# Side-chain edits in a nanobody against a phage tail terminator protein

The target is a phage tail terminator protein from Lactobacillaceae.

Target sequence: MDFPERLVAEIRKLNLPIKTRIGNVGTDESAGFYPMPGGQVITEFMDGMKEQQLNYEYVIKSKDQDKAGDQLWAVSNFIEELDEIPSLDGSYDFEEITITSKPAQSQADEQGFFYWVVDFSAQIITYKKK

Starting nanobody, numbered sequentially along the chain: EVQLLESGGGEVQPGGSLRLSCAASGFLVGDSLMSWYRQAPGKQREWVSVIGISGNTNYAESVKGRFTISRDNAKNTLYLQMSSLRAEDTAVYYCAKLGIEKLELDVYWGQGTLVTVKP

The two are predicted to dock like this:
Amino acid sequence: MDFPERLVAEIRKLNLPIKTRIGNVGTDESAGFYPMPGGQVITEFMDGMKEQQLNYEYVIKSKDQDKAGDQLWAVSNFIEELDEIPSLDGSYDFEEITITSKPAQSQADEQGFFYWVVDFSAQIITYKKK
Amino acid sequence: EVQLLESGGGEVQPGGSLRLSCAASGFLVGDSLMSWYRQAPGKQREWVSVIGISGNTNYAESVKGRFTISRDNAKNTLYLQMSSLRAEDTAVYYCAKLGIEKLELDVYWGQGTLVTVKP
């Protein structure tokens, strides 16, 4: 199921200062998103087709608070407005992204990094792999 | 090595409260995606709550408003404050560290602590 790869490709089109990866942030300035628990299967059909809600968190780690905040809000606004995120292999159909927790900032850690996060939910239809 | 040790389970009356603790070692709780799960007799393990790296929290619908996840980074400990307990909350509660290195959630489990809500 190629939804995360398709989503990161859409986000990278924004050409933002900190490159987005799939997964957690690293030890230095970085940005990424990863799955969160609490997703739901709304409907499961006998052929294995599922309508479901997948939860994600997008995180930016940076010492530059303004850069990180600006990027987080840009990503948040962009993904909420996406109408289509087409699969390349037909493994899913995209319905929508909903921002489920507004962008928020943590205090700096002992090394001076700030963490900016936004939580979002993707509603998609997935198909059983043959 | 990741180790998780739950405590604080026991018997409680309906409407009562318990606080579960999870002592962690081999990693920092404050740098990790931490979660509680539970498994009632004869049922599949189900997600209860999560706390993210930034301290943001989320809950299963069945426990919203009654349970509160928290952490103490200085003690490297995760907590679950449970209140307004009901018979359906009877389960073994598991502390979990969620690995997010890949597109799949890798789950590191504790041993569990039993919570029994008396009928």
């Amino acid at each position: 199921m190629d939804f995360p790869e398709r989503l990161v490709a859409e986000i990278r089109k924004l050409n933002l200062p900190i490159k987005t990866r799939i997964g957690n942030v690293g030890t230095d300035e970085s940005a990424g998103f990863y799955p969160m628990p609490g997703g739901q299967v709304i409907t499961e059909f006998m052929d294995g087709m599922k309508e479901q809600q997948l939860n994600y968190e997008y995180v930016i780690k940076s010492k530059d608070q303004d850069k990180a905040g600006d990027q987080l809000w840009a990503v948040s606004n962009f993904i909420e407005e996406l109408d289509e995120i087409p699969s390349l292999d037909g493994s899913y159909d995209f319905e929508e992204i909903t921002i489920t927790s507004k962008p928020a900032q943590s205090q700096a850690d002992e090394q001076g990094f700030f963490y900016w996060v936004v939580d979002f939910s993707a509603q998609i239809i997935t198909y059983k792999k043959k | 090595e990741v180790q998780l040790l739950e405590s604080g389970g026991g018997e409680v009356q309906p409407g009562g409260s318990l606080r579960l603790s999870c002592a962690a070692s081999g990693f920092l709780v404050g740098d990790s995606l931490m979660s509680w799960y539970r498994q009632a007799p004869g049922k599949q393990r189900e997600w209860v709550s999560v706390i993210g790296i930034s301290g943001n929290t989320n809950y299963a619908e069945s426990v919203k408003g009654r349970f509160t996840i928290s952490r103490d980074n200085a003690k490297n400990t995760l907590y679950l404050q449970m209140s307004s307990l009901r018979a359906e909350d009877t389960a073994v509660y598991y502390c979990a560290k969620l690995g997010i290195e890949k597109l799949e959630l890798d789950v590191y489990w504790g041993q569990g602590t039993l919570v029994t809500v008396k009928p």

Every structure and every effect on binding described here is computed, not measured in an experiment.

## Variant 1: L103→E

The edit L103→E, in the binder's CDR3, scores far below the starting design, which remains the reference (the best design so far). Leucine rests against target P4, E5 and I22, whereas the glutamate variant has no reliable pose. A likely cause is that a negative charge replaces nonpolar packing right beside the acidic target E5.

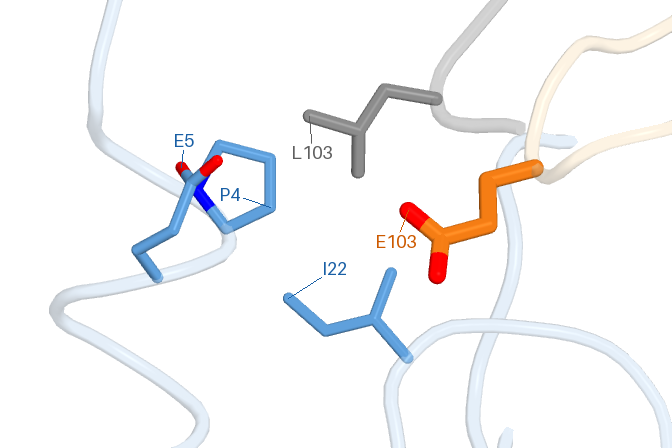
L103→E overlaid on the reference pose, with the old side chain in gray, the new one in orange and target P4, E5 and I22 in blue. Each close-up shows one of several predicted models, with close polar atoms joined by dashes; the text counts only contacts that most of the models share.

## Variant 2: I53→R

In CDR2, I53→R is predicted to weaken binding and is dropped. The binder's isoleucine lies against target N24 and Y115; with arginine, the complex cannot be placed with confidence. A long, charged side chain probably fits this spot less well than a compact hydrophobic one.

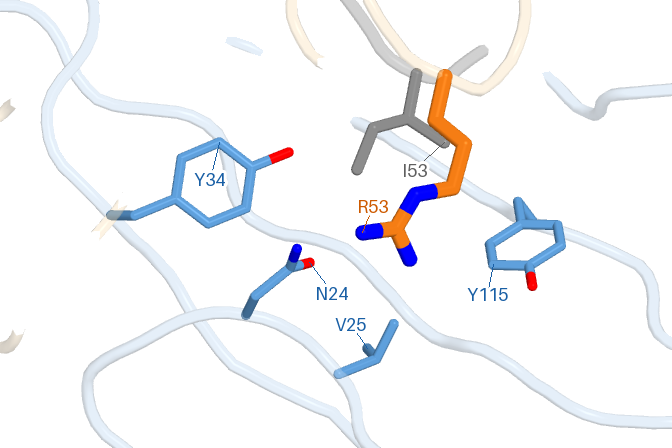
I53→R beside target N24, V25, Y34 and Y115.

## Variant 3: I100→V

With I100→V in CDR3, the prediction is essentially unchanged, and the reference keeps isoleucine. Both side chains contact target N24 and Y34. Valine is also β-branched and just one carbon smaller, so that extra carbon appears to contribute little.

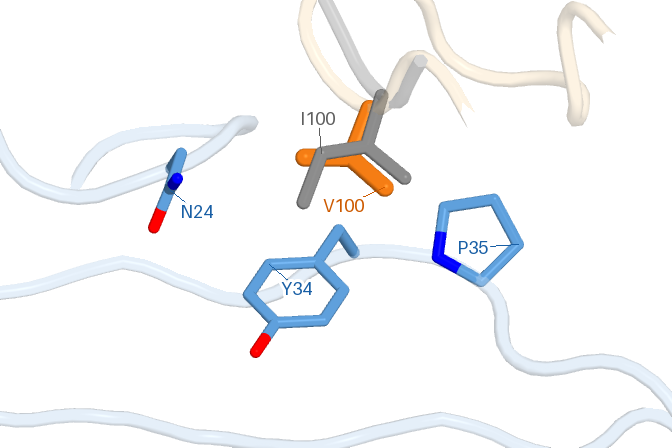
I100→V with target N24, Y34 and P35.

## Variant 4: L98→A

The CDR3 edit L98→A comes out behind the reference in the prediction and is set aside. Leucine reaches target P37, while alanine leaves the binding pose uncertain. Proline offers a nonpolar ring to pack against, and a lone methyl group is presumably too short to meet it.

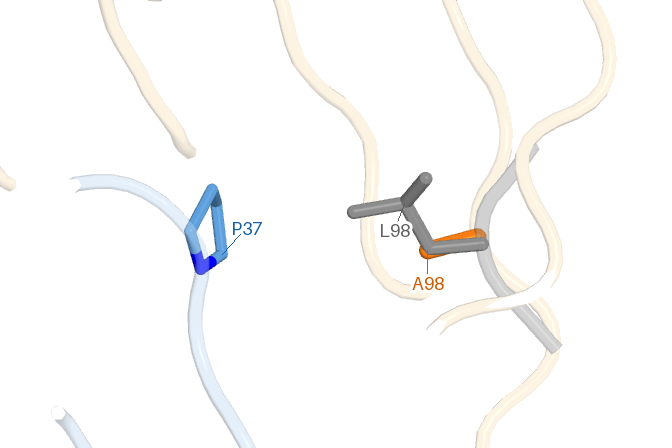
L98→A next to target P37.

## Variant 5: V50→D

The modelled interface deteriorates sharply with V50→D in CDR2, so valine stays. It sits against target M36 and P37, and no dependable pose emerges once it is replaced. Aspartate would likely have to shed water against these nonpolar side chains, which offer nothing to offset its charge.

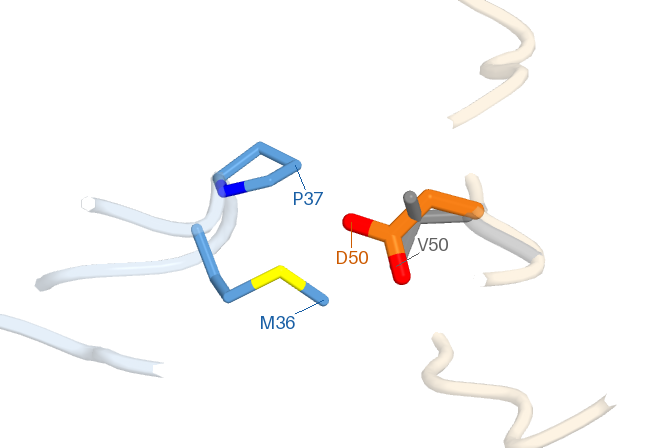
V50→D overlaid on the reference pose, with target M36 and P37.

## Variant 6: L98→Y

L98→Y, in CDR3, scores below the reference and is not kept. Where leucine meets target P37, tyrosine gives no trustworthy arrangement to inspect. An aromatic ring can stack well on proline, but only given suitable room and orientation. Since alanine also falls short, the position seems to prefer a medium-sized aliphatic side chain.

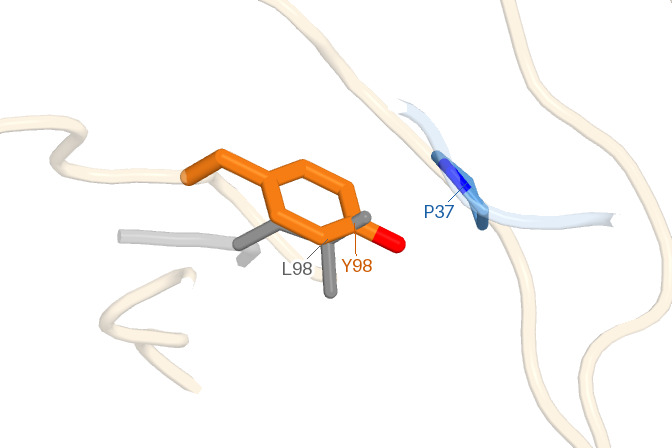
L98→Y next to target P37.

## Variant 7: I53→Y

The prediction puts the CDR2 edit I53→Y behind the reference, which is retained. Isoleucine's packing against target N24 and Y115 gives way to an ill-defined pose. Tyrosine and arginine are both larger and more polar than isoleucine, so either property could explain their shared result.

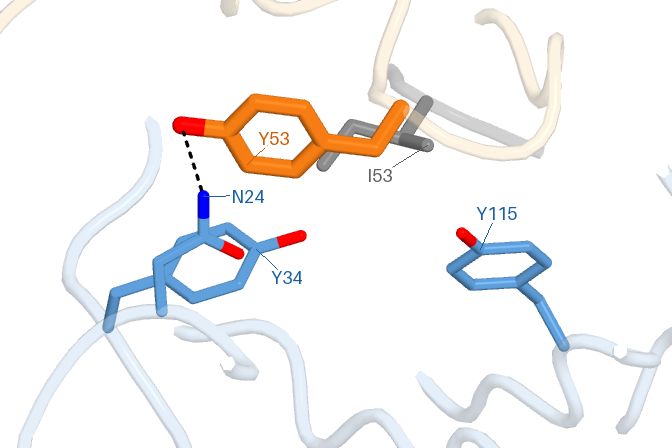
I53→Y among target N24, Y34 and Y115.

## Variant 8: K102→G

K102→G, in CDR3, is predicted to strengthen binding, and this variant becomes the reference. Lysine only grazes target P35, and glycine merely brushes target G23, Y34 and P35. Elsewhere, binder S54 gains contact with target S106, and binder L105 moves from target P37 to M36.

Such faint contacts at the edited position do not explain the gain. One possibility is that a long, charged side chain is a burden at the interface when it has no useful partner.

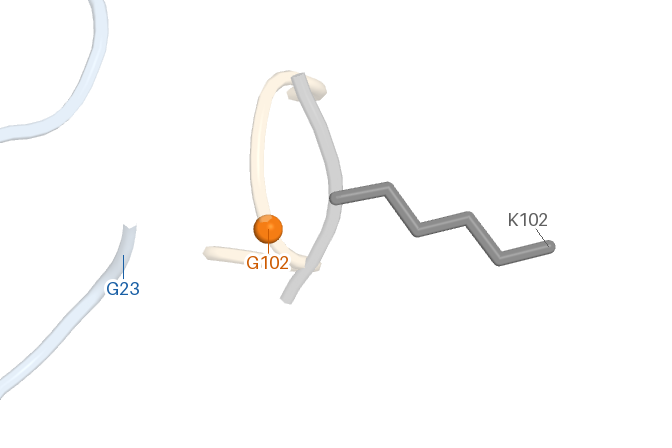
K102→G near target G23.

## Variant 9: V50→L

In CDR2, V50→L scores far below the new reference and is discarded. Valine nestles against target M36 and P37, but the leucine variant has no convincing pose. Both residues are hydrophobic, so nonpolar character alone is insufficient. Together with the aspartate result, this suggests a tight site suited to valine's short, β-branched hydrocarbon.

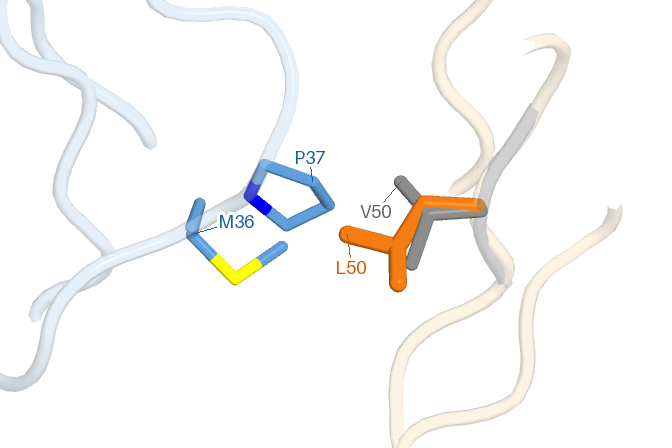
V50→L overlaid on the reference pose, with target M36 and P37.

## Variant 10: D31→I

The modelled interface improves with D31→I in CDR1, and the edit joins K102→G in the reference. Aspartate has no consistent partner, whereas isoleucine packs against target Q107, D109 and Y115. The benefit plausibly comes from covering this patch and removing a negative charge near target D109.

The pose also shifts. The backbones of binder I53 and S54 now hydrogen-bond to target E57, and I53 packs against it too, while binder N56 loses its hydrogen bond to that glutamate. Binder S54 leaves target S106, and binder L105 leaves target P35. This rearrangement may share in the effect.

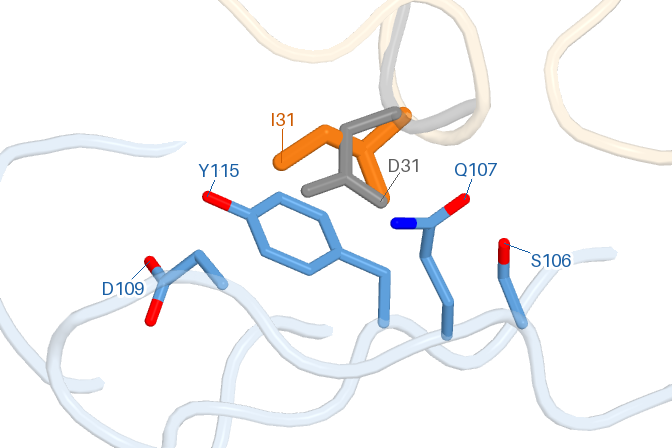
D31→I with target S106, Q107, D109 and Y115, the earlier binder overlaid on the variant's pose.

## Variant 11: V50→K

The CDR2 edit V50→K is predicted to weaken binding greatly, leaving the reference as it is. Valine at this stage touches target P37; lysine instead lies along target M36 and forms salt bridges with target E57 and D119. The binder shifts, regaining contacts from its I53, S54 and N56 to target Y115, S106 and E57, respectively. Meanwhile, binder I31 loses its packing against target Q107, D109 and Y115.

Accommodating the long side chain apparently costs more than the salt bridges return. An attractive local interaction has to be weighed against what it displaces across the interface.

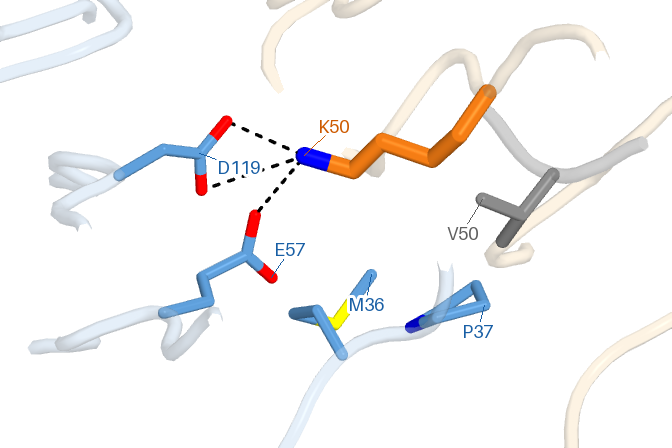
V50→K with target M36, P37, E57 and D119.

## Variant 12: I100→F

I100→F, in CDR3, comes out far ahead in the prediction and is carried into the reference. Isoleucine contacts target G23, N24 and Y34. Phenylalanine packs against target G23, Y34 and P35, and its backbone forms hydrogen bonds with target N24, including to that residue's main chain. Binder I53 also gains target V59 and binder L103 gains target P35, while binder L105 loses contact with target P37.

A flat aromatic ring probably complements the tyrosine and proline surface better than isoleucine or valine can. It may also seat the loop where its backbone can pair with the target.

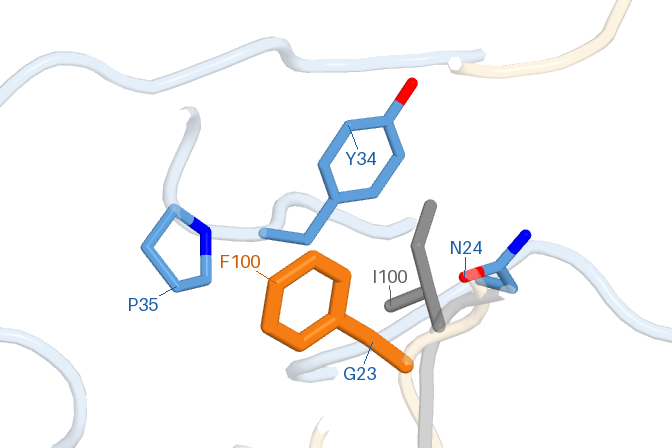
I100→F among target G23, N24, Y34 and P35.

## Variant 13: S54→A

With S54→A in CDR2, the modelled interface deteriorates severely, and serine is retained. Serine hydrogen-bonds to target E57 and D119 through its side chain and to E57 through its backbone, and it touches target V117. Alanine preserves only the V117 contact. Farther away, binder I31 loses target Q107, binder I53 loses target V59, and binder F100 loses its main-chain pairing with target N24.

The edit removes only a hydroxyl group. That group seems to anchor CDR2 at the target's carboxylates, helping to hold the other loops in position.

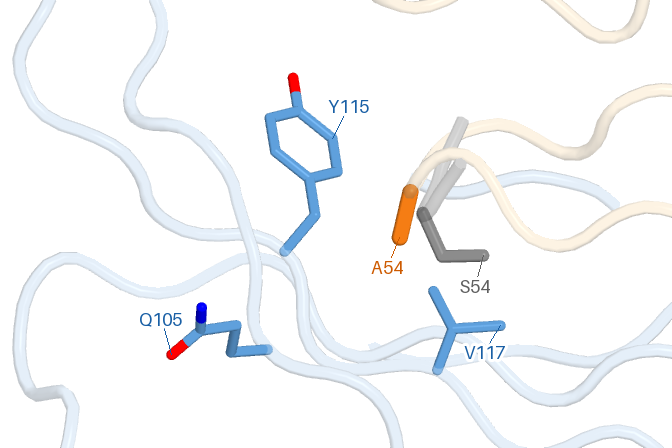
S54→A with target Q105, Y115 and V117, the reference overlaid on the variant's pose.

## Variant 14: G102→Y

G102→Y, in CDR3, scores about level with the reference, so glycine stays. Glycine only skims target I22 and G23, while tyrosine packs against target E5 and I22 and hydrogen-bonds to E5. These added contacts bring no clear advantage. Because such different residues perform alike, the earlier gain here more likely reflects removing lysine than any special need for glycine.

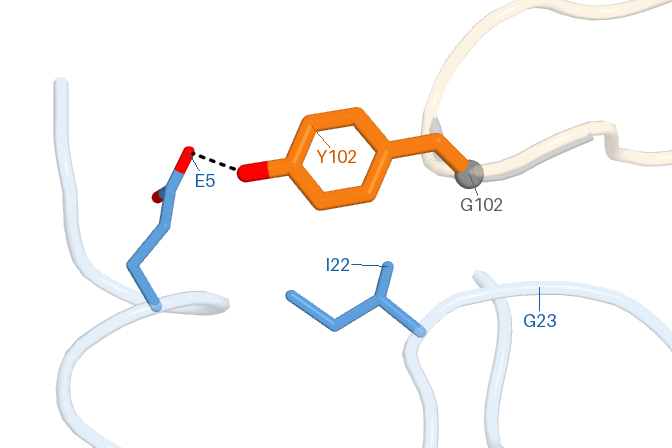
G102→Y beside target E5, I22 and G23.

## Variant 15: L33→T

Predicted binding hardly changes with L33→T in CDR1, and the edit is not adopted. Leucine touches target Y34 and M36, whereas the smaller, more polar threonine touches only M36. The lost contact appears dispensable, perhaps because binder F100 also covers target Y34.

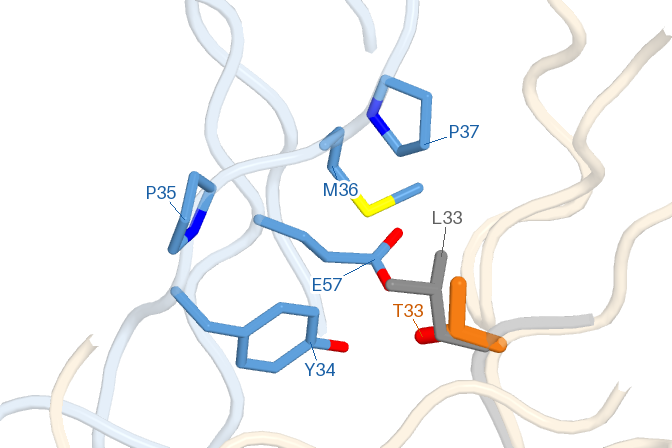
L33→T with target Y34, P35, M36, P37 and E57.

## Variant 16: N56→E

The CDR2 edit N56→E comes out roughly even in the prediction, and the reference keeps asparagine. Both residues rest against target S101, but asparagine's hydrogen bond to target D119 becomes simple packing with glutamate. Neighboring carboxylates might be expected to repel, and the contacts do not show why no penalty appears.

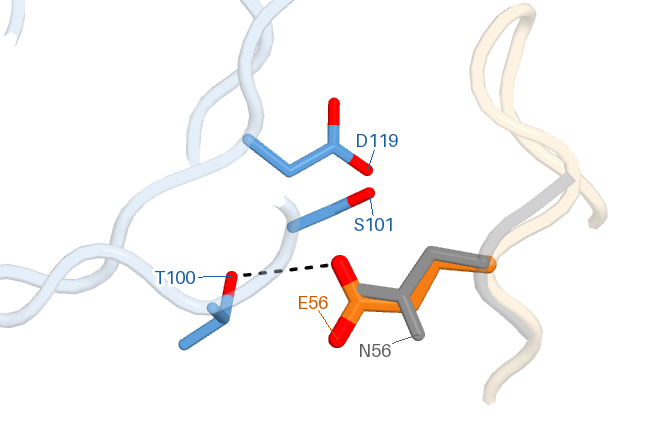
N56→E near target T100, S101 and D119.

## Variant 17: I31→Y

In CDR1, I31→Y scores far below the reference and is not carried forward. Isoleucine here packs against target Q107 and Y115. Tyrosine contacts target S106, D109 and Y115 and hydrogen-bonds to the backbone of target Q107 and A108. However, binder L28 loses its packing against target D109, and the binder's framework residue N73 loses its hydrogen bond to target Q107.

The bulky ring may make its own contacts at its neighbors' expense. Taken with the starting aspartate, this points to a nonpolar side chain of moderate size.

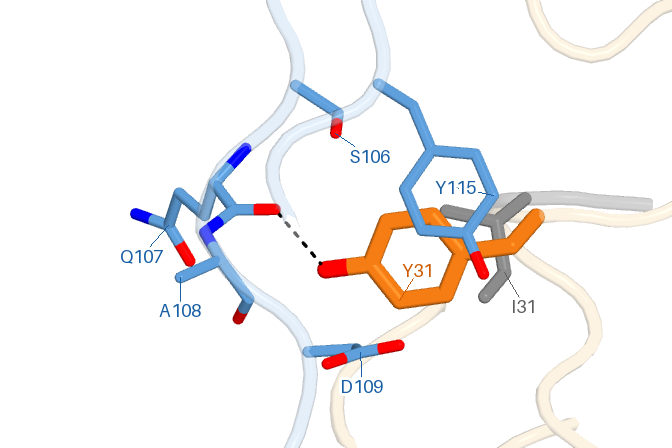
I31→Y among target S106, Q107, A108, D109 and Y115.

## The final design

The best design in the series is variant 12, which combines D31→I, I100→F and K102→G. It scores far above the starting nanobody, and its interface is predicted with confidence.

Final sequence: EVQLLESGGGEVQPGGSLRLSCAASGFLVGISLMSWYRQAPGKQREWVSVIGISGNTNYAESVKGRFTISRDNAKNTLYLQMSSLRAEDTAVYYCAKLGFEGLELDVYWGQGTLVTVKP

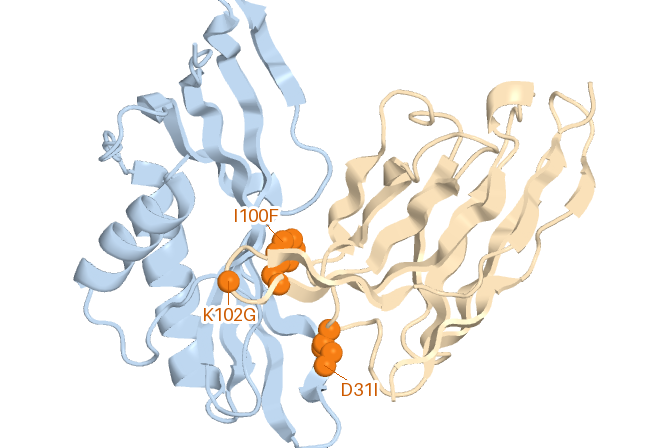
The whole final complex, with the target in pale blue, the binder in pale orange and the edits D31→I, I100→F and K102→G as orange spheres.

## What this target wants from a binder

The predictions favor closely fitted nonpolar side chains along the target stretch from Y34 to P37. Binder V50 and L98 meet target P37, as does framework W47, which is not varied. Position 50 is especially strict, preferring valine by a wide margin over aspartate, leucine and lysine, while position 98 prefers leucine to both alanine and tyrosine. Phenylalanine is favored at binder position 100, with packing against target Y34 and P35 and backbone bonds to target N24. Leucine suits binder position 103, against target P4, I22 and P35.

At the acidic target pair E57 and D119, the models favor a small hydrogen-bond donor, the serine at binder position 54. Next to it, isoleucine suits position 53, against target E57, V59 and V117. Isoleucine is also preferred at binder position 31, against target Q107 and Y115. Other binder positions allow more freedom: 33 accepts threonine, 56 accepts glutamate, and 102 accepts either glycine or tyrosine.

The predictions argue against removing the hydroxyl of binder S54, against added bulk at binder positions 31, 50, 53 and 98, and against the charged residues examined at 31, 50, 53, 102 and 103. Extra hydrogen bonds or salt bridges do not by themselves improve the modelled interface; the favored side chains fit their own site while leaving the main surrounding contacts in place.